A leucine on a strand of the target, a thioredoxin family protein from Adhaeribacter, marked the site: its backbone paired with a strand of a 93-residue minibinder. All structures here were generated by modelling, and the effects on binding were predicted from them rather than measured.

Target sequence: MPIQKATDTELRSLIFENARVVVKFTKTDCPVCERMGQTFRKLSEDARYQDVKFLLMDAAENPVSSKEVHLSGTPFFAVYLGGILIQCKLVAEENELEELLAELHKV

Starting binder: MSEAERKIEEFRRELEKMAEEFEKVPDGGDPSAFTFEFRPKDEDAIKALRIIRKFYRELYELLKSNLSREEKRRRAKEAFEETMREIERLVRQ

Predicted complex (target, then binder):
């Protein structure tokens, strides 16, 4: 599934129209964000997550969404099930992101 | 209080939190400010997610609508009551 860049005004519609959503919050000049961006793209193409919508959001440009997830740094990831934020955290490693994505399939 | 009654009351408190977030959005306010977090802890909570998602979507659509604030509140109350009936049926089955 292609990764879609999203904004505060788009997020509500996206999380209601897609049953399973993961959002990566990122910023410029963030080496971990760049490395995790490669991981994020790899996982977006993984058959395990073909039912998951992958979104990318700039943390500074989207203060409403950043506040909702209690963003503590970057890269920050949030998972939504049917519009509801069910888990979010800072993630720096692939296995941590896989664990977060697995929350979406416990239902 | 029975285990079922405790679970139902825990769900009621979660739905009351959602209703509070709904009320925080002023007339003409941005519906995207209406957010909700729910971390299911057990099988009943996982099963309840679909019911809770339906309630959240209904409230979000009310915020997008051009209904008066009074009408939005009346419909939100009706949706809350129906959602609690669905939760109760889930827990007691």
């Amino acid at each position: 599934m292609p990764i879609q860049k999203a904004t505060d005004t788009e997020l509500r519609s996206l999380i209601f129209e897609n049953a399973r959503v993961v959002v990566k919050f990122t910023k410029t000049d963030c080496p971990v964000c760049e490395r995790m961006g490669q991981t994020f793209r790899k996982l977006s193409e993984d058959a395990r997550y073909q039912d998951v919508k992958f979104l990318l959001m700039d943390a500074a440009e989207n203060p409403v969404s950043s506040k909702e997830v209690h963003l503590s740094g970057t890269p920050f990831f949030a998972v939504y099930l049917g519009g509801i934020l069910i888990q979010c955290k800072l993630v720096a490693e692939e296995n941590e992101l896989e664990e977060l994505l697995a929350e979406l399939h416990k239902v | 209080m029975s285990e079922a009654e405790r679970k139902i009351e825990e769900f009621r408190r979660e739905l009351e939190k959602m209703a509070e977030e709904f009320e925080k959005v002023p007339d003409g306010g941005d519906p995207s400010a209406f957010t909700f977090e729910f971390r299911p802890k057990d099988e009943d909570a996982i099963k309840a997610l679909r019911i809770i998602r339906k309630f959240y979507r209904e409230l979000y659509e009310l915020l997008k609508s051009n209904l008066s604030r009074e009408e939005k509140r009346r419909r939100a109350k009706e949706a809350f009551e129906e959602t609690m009936r669905e939760i109760e049926r889930l827990v007691r089955q």

Binder Phe36 and Phe38 made the backbone hydrogen bonds to that leucine, Leu85. The binder's second helix lay across target Arg12, Phe16, Leu81 to Ile84, and Val107.

Following Phe36Ile, Arg39Gln and Tyr60Trp, the complex was predicted to be far less stable. Originally, Phe36 had rested on target Ile84, Arg39 had hydrogen-bonded to target Gln87, and Tyr60 had covered target Arg12 and Phe16. The mutant could not be placed reliably, and no single change could be blamed.

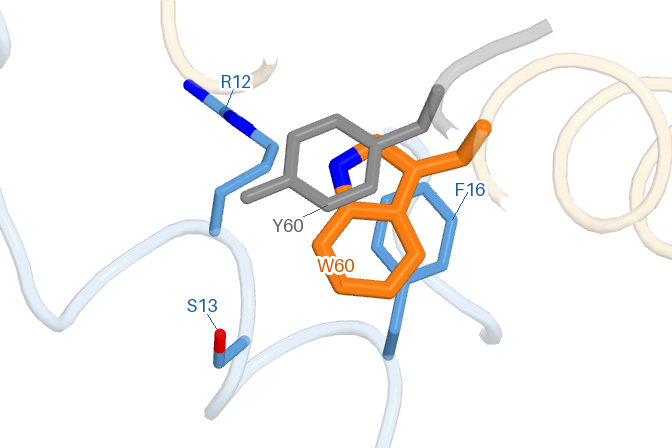
Tyr60Trp beside target Arg12, Ser13 and Phe16, with the old side chain gray, the new one orange and target residues blue. These views use one predicted model apiece and draw its polar contacts as dashes; the text follows the consensus of the predictions, so the two can differ.

With Phe34Tyr, Phe38Met, Ile46Phe and Leu49Ile, the binder was modelled to bind more loosely. The larger Phe46 reached target Lys106 as well as Val107, while Ile49 kept target Leu81 but lost Val107. Strand pairing survived and the binder's loop gained hydrogen bonds, but binder Tyr56 and Tyr60 lost contact with target Arg12, which may have outweighed those gains.

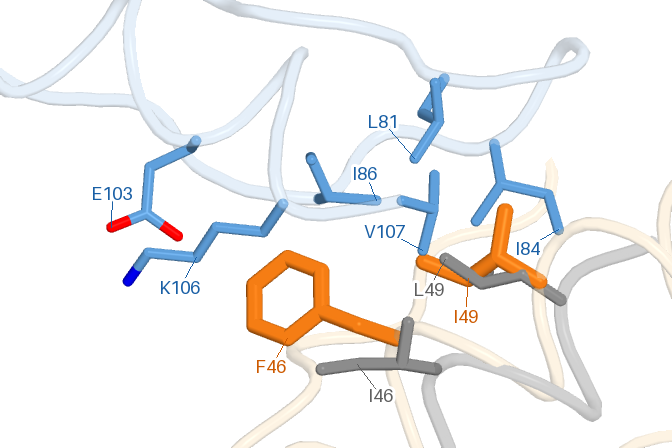
Ile46Phe and Leu49Ile near target Leu81, Lys106 and Val107.

When introduced together, Ala33Leu, Phe36Leu, Phe38Tyr and Arg39Phe severely impaired predicted binding. No dependable pose emerged. Three changes fell in the segment running along target Ile84 to Gln87, and phenylalanine could not have supplied the arginine's side-chain hydrogen bond.

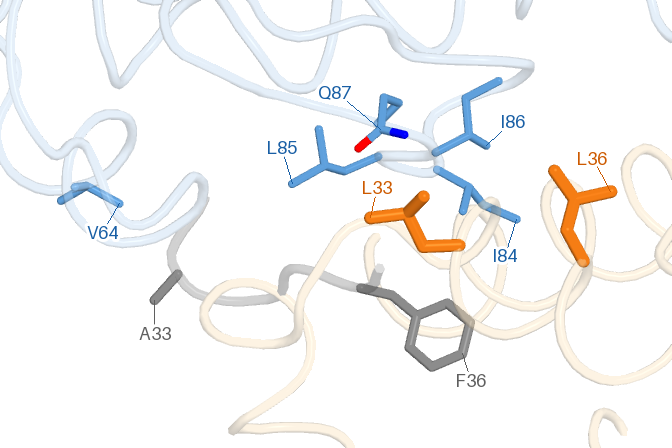
Phe36Leu and Ala33Leu with target Val64, Ile84 and Leu85.

The Asp27Glu and Ile46Leu mutant's computed affinity stayed about level with the starting design, which was retained. Binder position 27 had no lasting target contact either way, and leucine met target Val107 as the similarly sized isoleucine had.

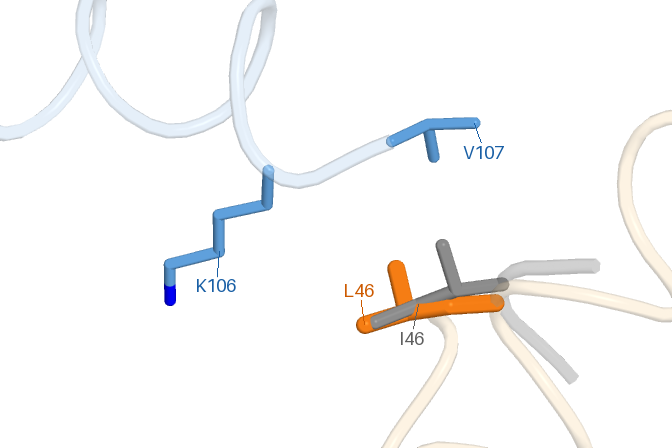
Ile46Leu beside target Lys106 and Val107.

The sequence containing Ser32Lys and Arg57Lys was predicted to bind more tightly and became the best design so far. The longer Lys32 lay along target Ser13 as well as Arg12, whereas Lys57 gave up the arginine's packing and hydrogen bond with target Phe16. Among other shifts, binder Glu37 gained a hydrogen bond to target His70. Neither change was tested alone.

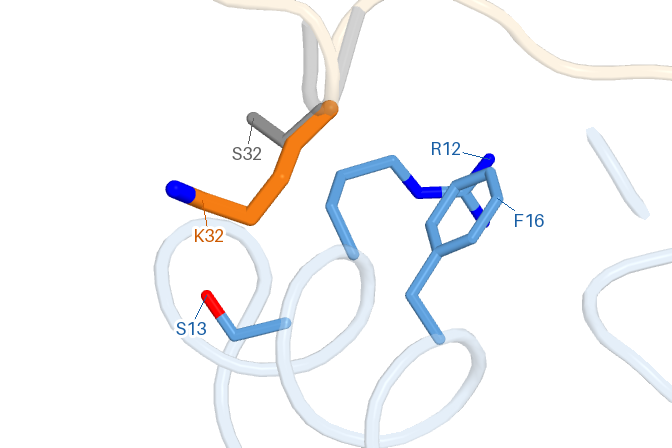
Ser32Lys with target Arg12, Ser13 and Phe16.

Under Ile52Phe, predicted affinity moved upward, and the change was kept. Both side chains only grazed target Ile84, and binder Lys32 slipped off target Ser13, so the contacts did not explain the gain.

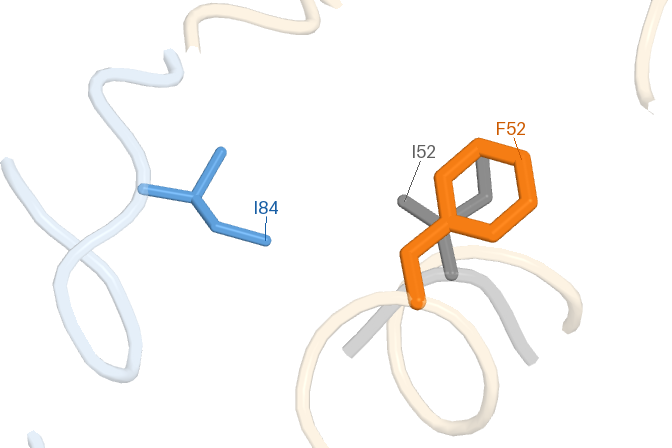
Ile52Phe next to target Ile84.

Following Thr35His, Phe38Tyr, Thr83Ala and Glu88Lys, the modelled complex was more stable, and all four were carried forward. Where threonine had leaned on target Arg12, the histidine ring lay against target Glu68 and Leu85, plausibly a better fit. Tyr38 preserved the strand pairing, and binder positions 83 and 88 stayed off the interface. Elsewhere, binder Phe34 settled on target Phe16 and binder Lys57 bonded to its backbone, although binder Arg53 now sat near the like charge of target Arg20.

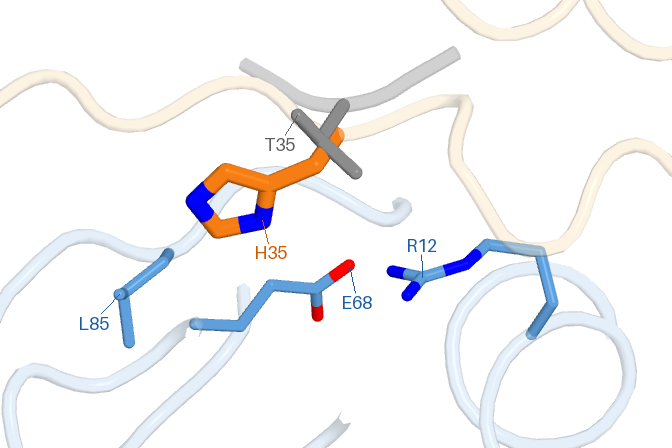
Thr35His among target Arg12, Glu68 and Leu85.

With Phe36Trp, Arg39Lys, Leu49Tyr and Arg53Glu, the binder was expected to bind far more loosely, and its placement became uncertain. Leu49 had nestled among target Leu81, Ile84, Ile86 and Val107. Tyrosine may have been too bulky or polar for that hydrophobic patch, though the other changes could also have contributed.

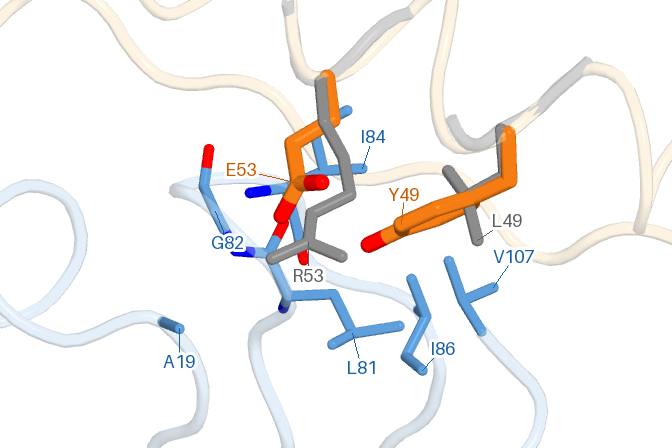
Leu49Tyr and Arg53Glu with target Leu81, Ile84, Ile86 and Val107.

When introduced into this binder, Pro31Lys, Lys32Leu, Leu49Met and Arg53Lys greatly weakened predicted binding. The first two altered the loop beside target Arg12, and the others altered the helix face over target Leu81. Without a trustworthy pose, the cause remained unresolved.

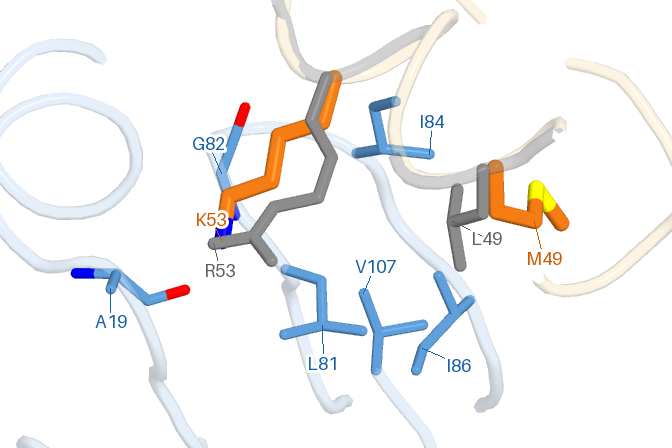
Arg53Lys and Leu49Met with target Leu81, Gly82, Ile84 and Ile86.

The Lys7Arg, Ala33Gly and Arg53Ala mutant's predicted affinity rose above that of the best design so far, which it replaced. Alanine only brushed target Leu81, Gly82 and Ile84, but it removed the positive charge near target Arg20, probably easing repulsion. Gly33 lightly touched target Glu68, whose backbone gained a hydrogen bond from binder His35, so the loop may have helped too. Binder position 7 remained out of contact.

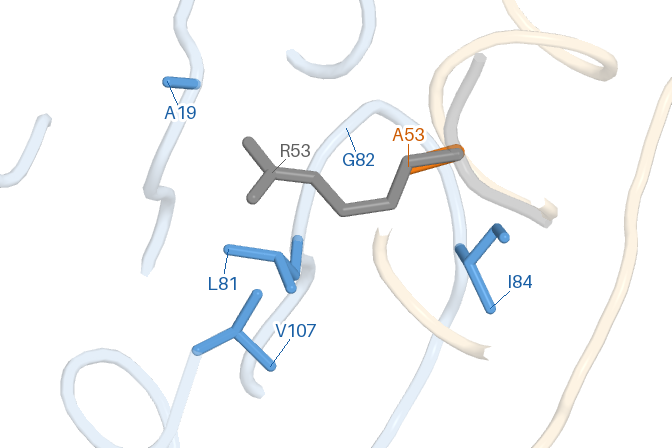
Arg53Ala near target Leu81, Gly82 and Ile84.

The sequence containing Ala53Glu was computed to bind much more loosely, even though glutamate made fuller contact with target Leu81 and Gly82. Pressing a carboxylate against nonpolar surface and backbone likely cost it favorable hydration. This suggested that the position suited a small, neutral residue better than either charge.

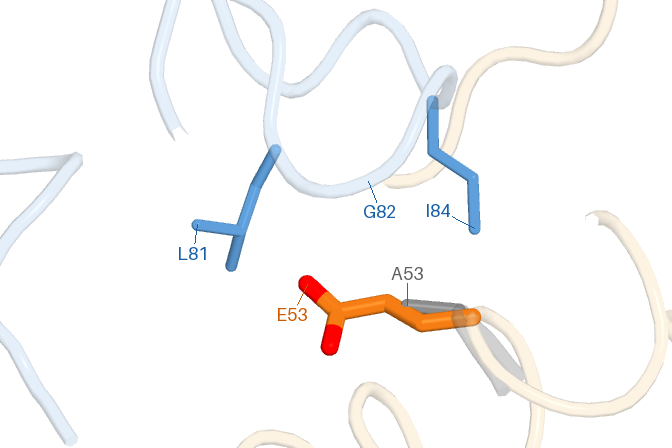
Ala53Glu near target Leu81, Gly82 and Ile84.

Under Phe34Asp, Phe36Leu, Phe52Tyr and Tyr56Gln, predicted affinity moved sharply downward, leaving no credible pose. The rings of Phe34, Phe36 and Tyr56 had between them covered target Phe16, Gly83 and Ile84. Losing so much aromatic surface was a likely cause, though no change was isolated.

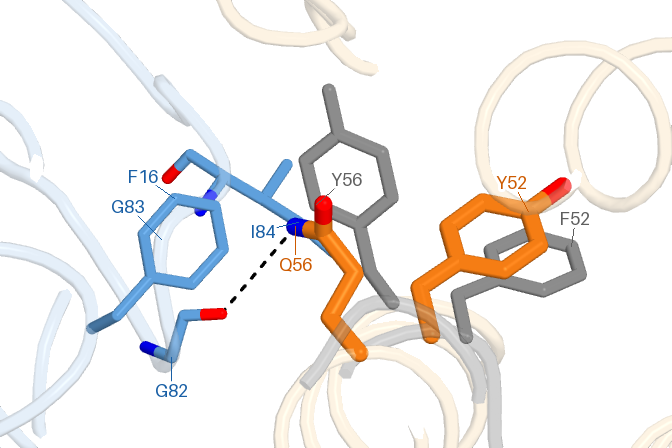
Tyr56Gln and Phe52Tyr with target Phe16, Gly83 and Ile84.

Following Lys57Ile, the complex was predicted to be far less stable and could not be modelled with confidence. Lysine had donated a hydrogen bond to the backbone of target Phe16, as the original arginine once did. Isoleucine's branched, nonpolar side chain could not. That bond was probably only part of the explanation, since an earlier improved design had lacked it.

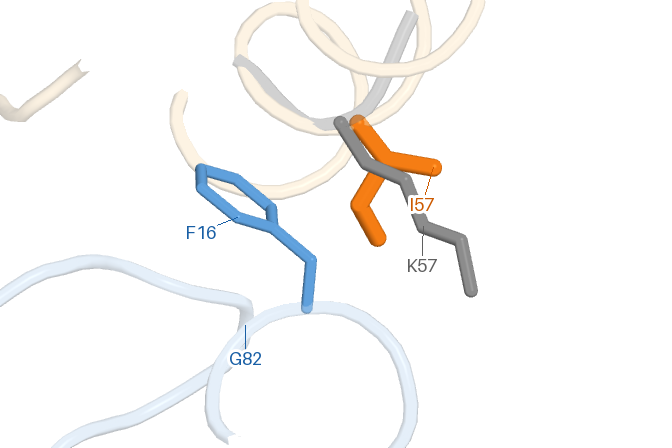
Lys57Ile with target Phe16 and Gly82.

With His35Arg, the binder was modelled to hold the target more loosely. Arginine still touched target Glu68 but lost both the hydrogen bond to its backbone and the packing against target Leu85. The compact ring's fit seemed to matter more than a positive charge near the glutamate.

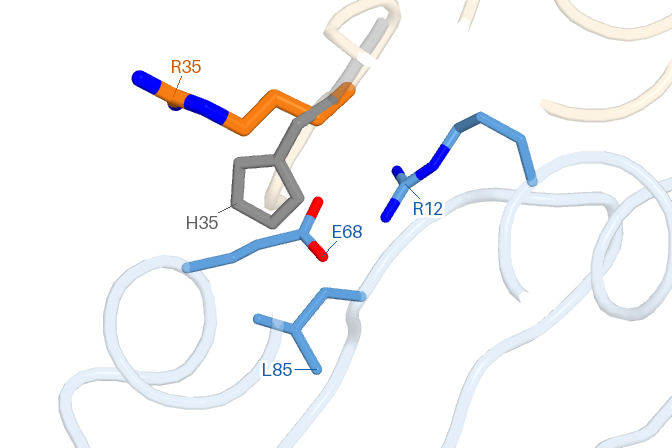
His35Arg among target Arg12, Glu68 and Leu85.

When introduced together, Lys32Leu, Glu37Gln, Tyr38Phe and Leu49Gln strongly impaired computed binding. The backbone bonds from binder positions 32 and 38 persisted, but Gln37 lost the hydrogen bond to target His70. The polar Gln49 bonded to the backbone of target Leu81 while abandoning target Ile84, Ile86 and Val107. Binder His35 and Lys57 also lost their hydrogen bonds, so the damage may have been cumulative.

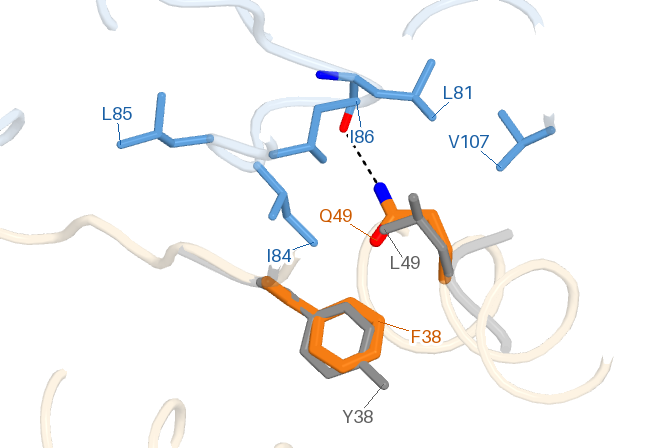
Leu49Gln and Tyr38Phe with target Leu81, Ile84, Leu85 and Ile86.

The Phe34Glu, Tyr38Val and Tyr56His mutant's predicted affinity sank far below that of the best design so far, and no convincing arrangement was found. Two rings that had lain against target Phe16 became more polar side chains, and the pairing strand lost a ring as well. Any of these could have contributed.

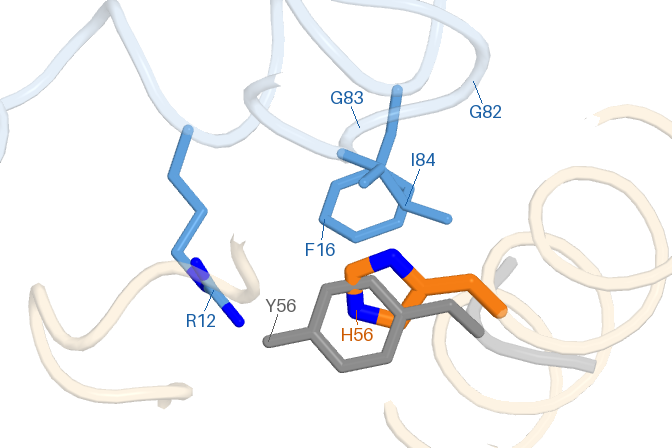
Tyr56His with target Arg12, Phe16, Gly83 and Ile84.

The sequence containing Arg39Glu and Arg50Gln was predicted to bind much more loosely. Gln50 still met target Val107, but Glu39 lost the hydrogen bond to target Gln87 and only skimmed that strand. This pointed to position 39, although both changes removed positive charge and neither was tested separately.

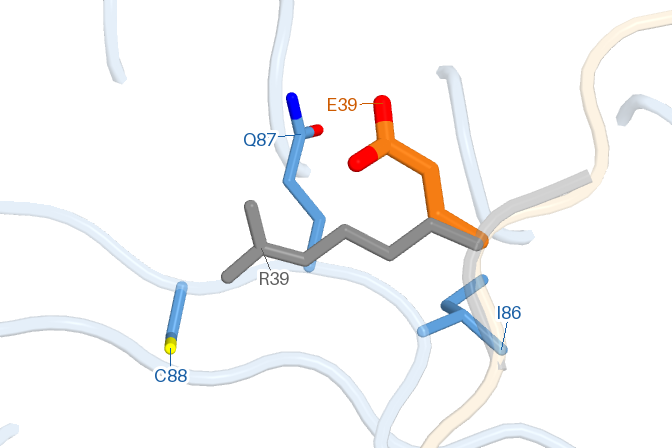
Arg39Glu beside target Ile86, Gln87 and Cys88.

The best design overall carried Lys7Arg, Ser32Lys, Ala33Gly, Thr35His, Phe38Tyr, Ile52Phe, Arg53Ala, Arg57Lys, Thr83Ala and Glu88Lys. It was predicted to bind far better than the start, with a confidently modelled interface.

Final sequence: MSEAERRIEEFRRELEKMAEEFEKVPDGGDPKGFHFEYRPKDEDAIKALRIFAKFYKELYELLKSNLSREEKRRRAKEAFEEAMREIKRLVRQ

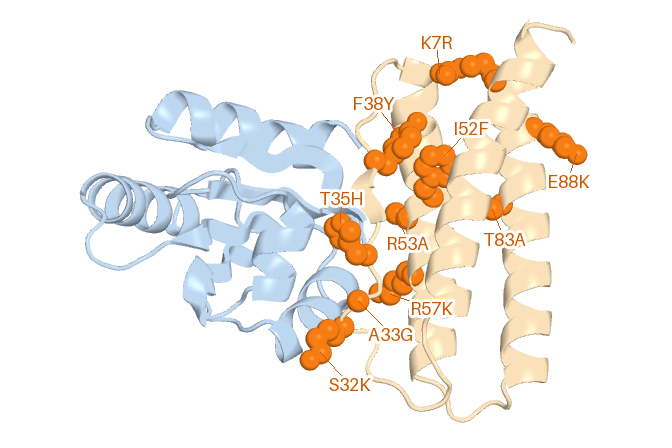
The final complex, with the target pale blue, the binder pale orange and side chains that differ from the start as orange spheres.

Overall, the predictions favored a binder strand paired with target Leu85, with phenylalanine at 36 and an aromatic residue at 38. Around it they favored hydrogen bonds from binder His35, Glu37 and Arg39 to target Glu68, His70 and Gln87, respectively, and from the binder's loop backbone to target Arg12. Target Phe16 was best served by binder rings at 34, 56 and 60, plus a long hydrogen-bond donor at 57. On the binder helix, the preferred residues were leucine at 49 for the hydrophobic patch, phenylalanine at 52 and a small, neutral side chain at 53.

Single changes argued against Arg35, Glu53 and Ile57 in the binder. Combined changes argued, less directly, against replacing its Phe36, Arg39, Leu49 or Tyr56, or placing an acidic residue at 34.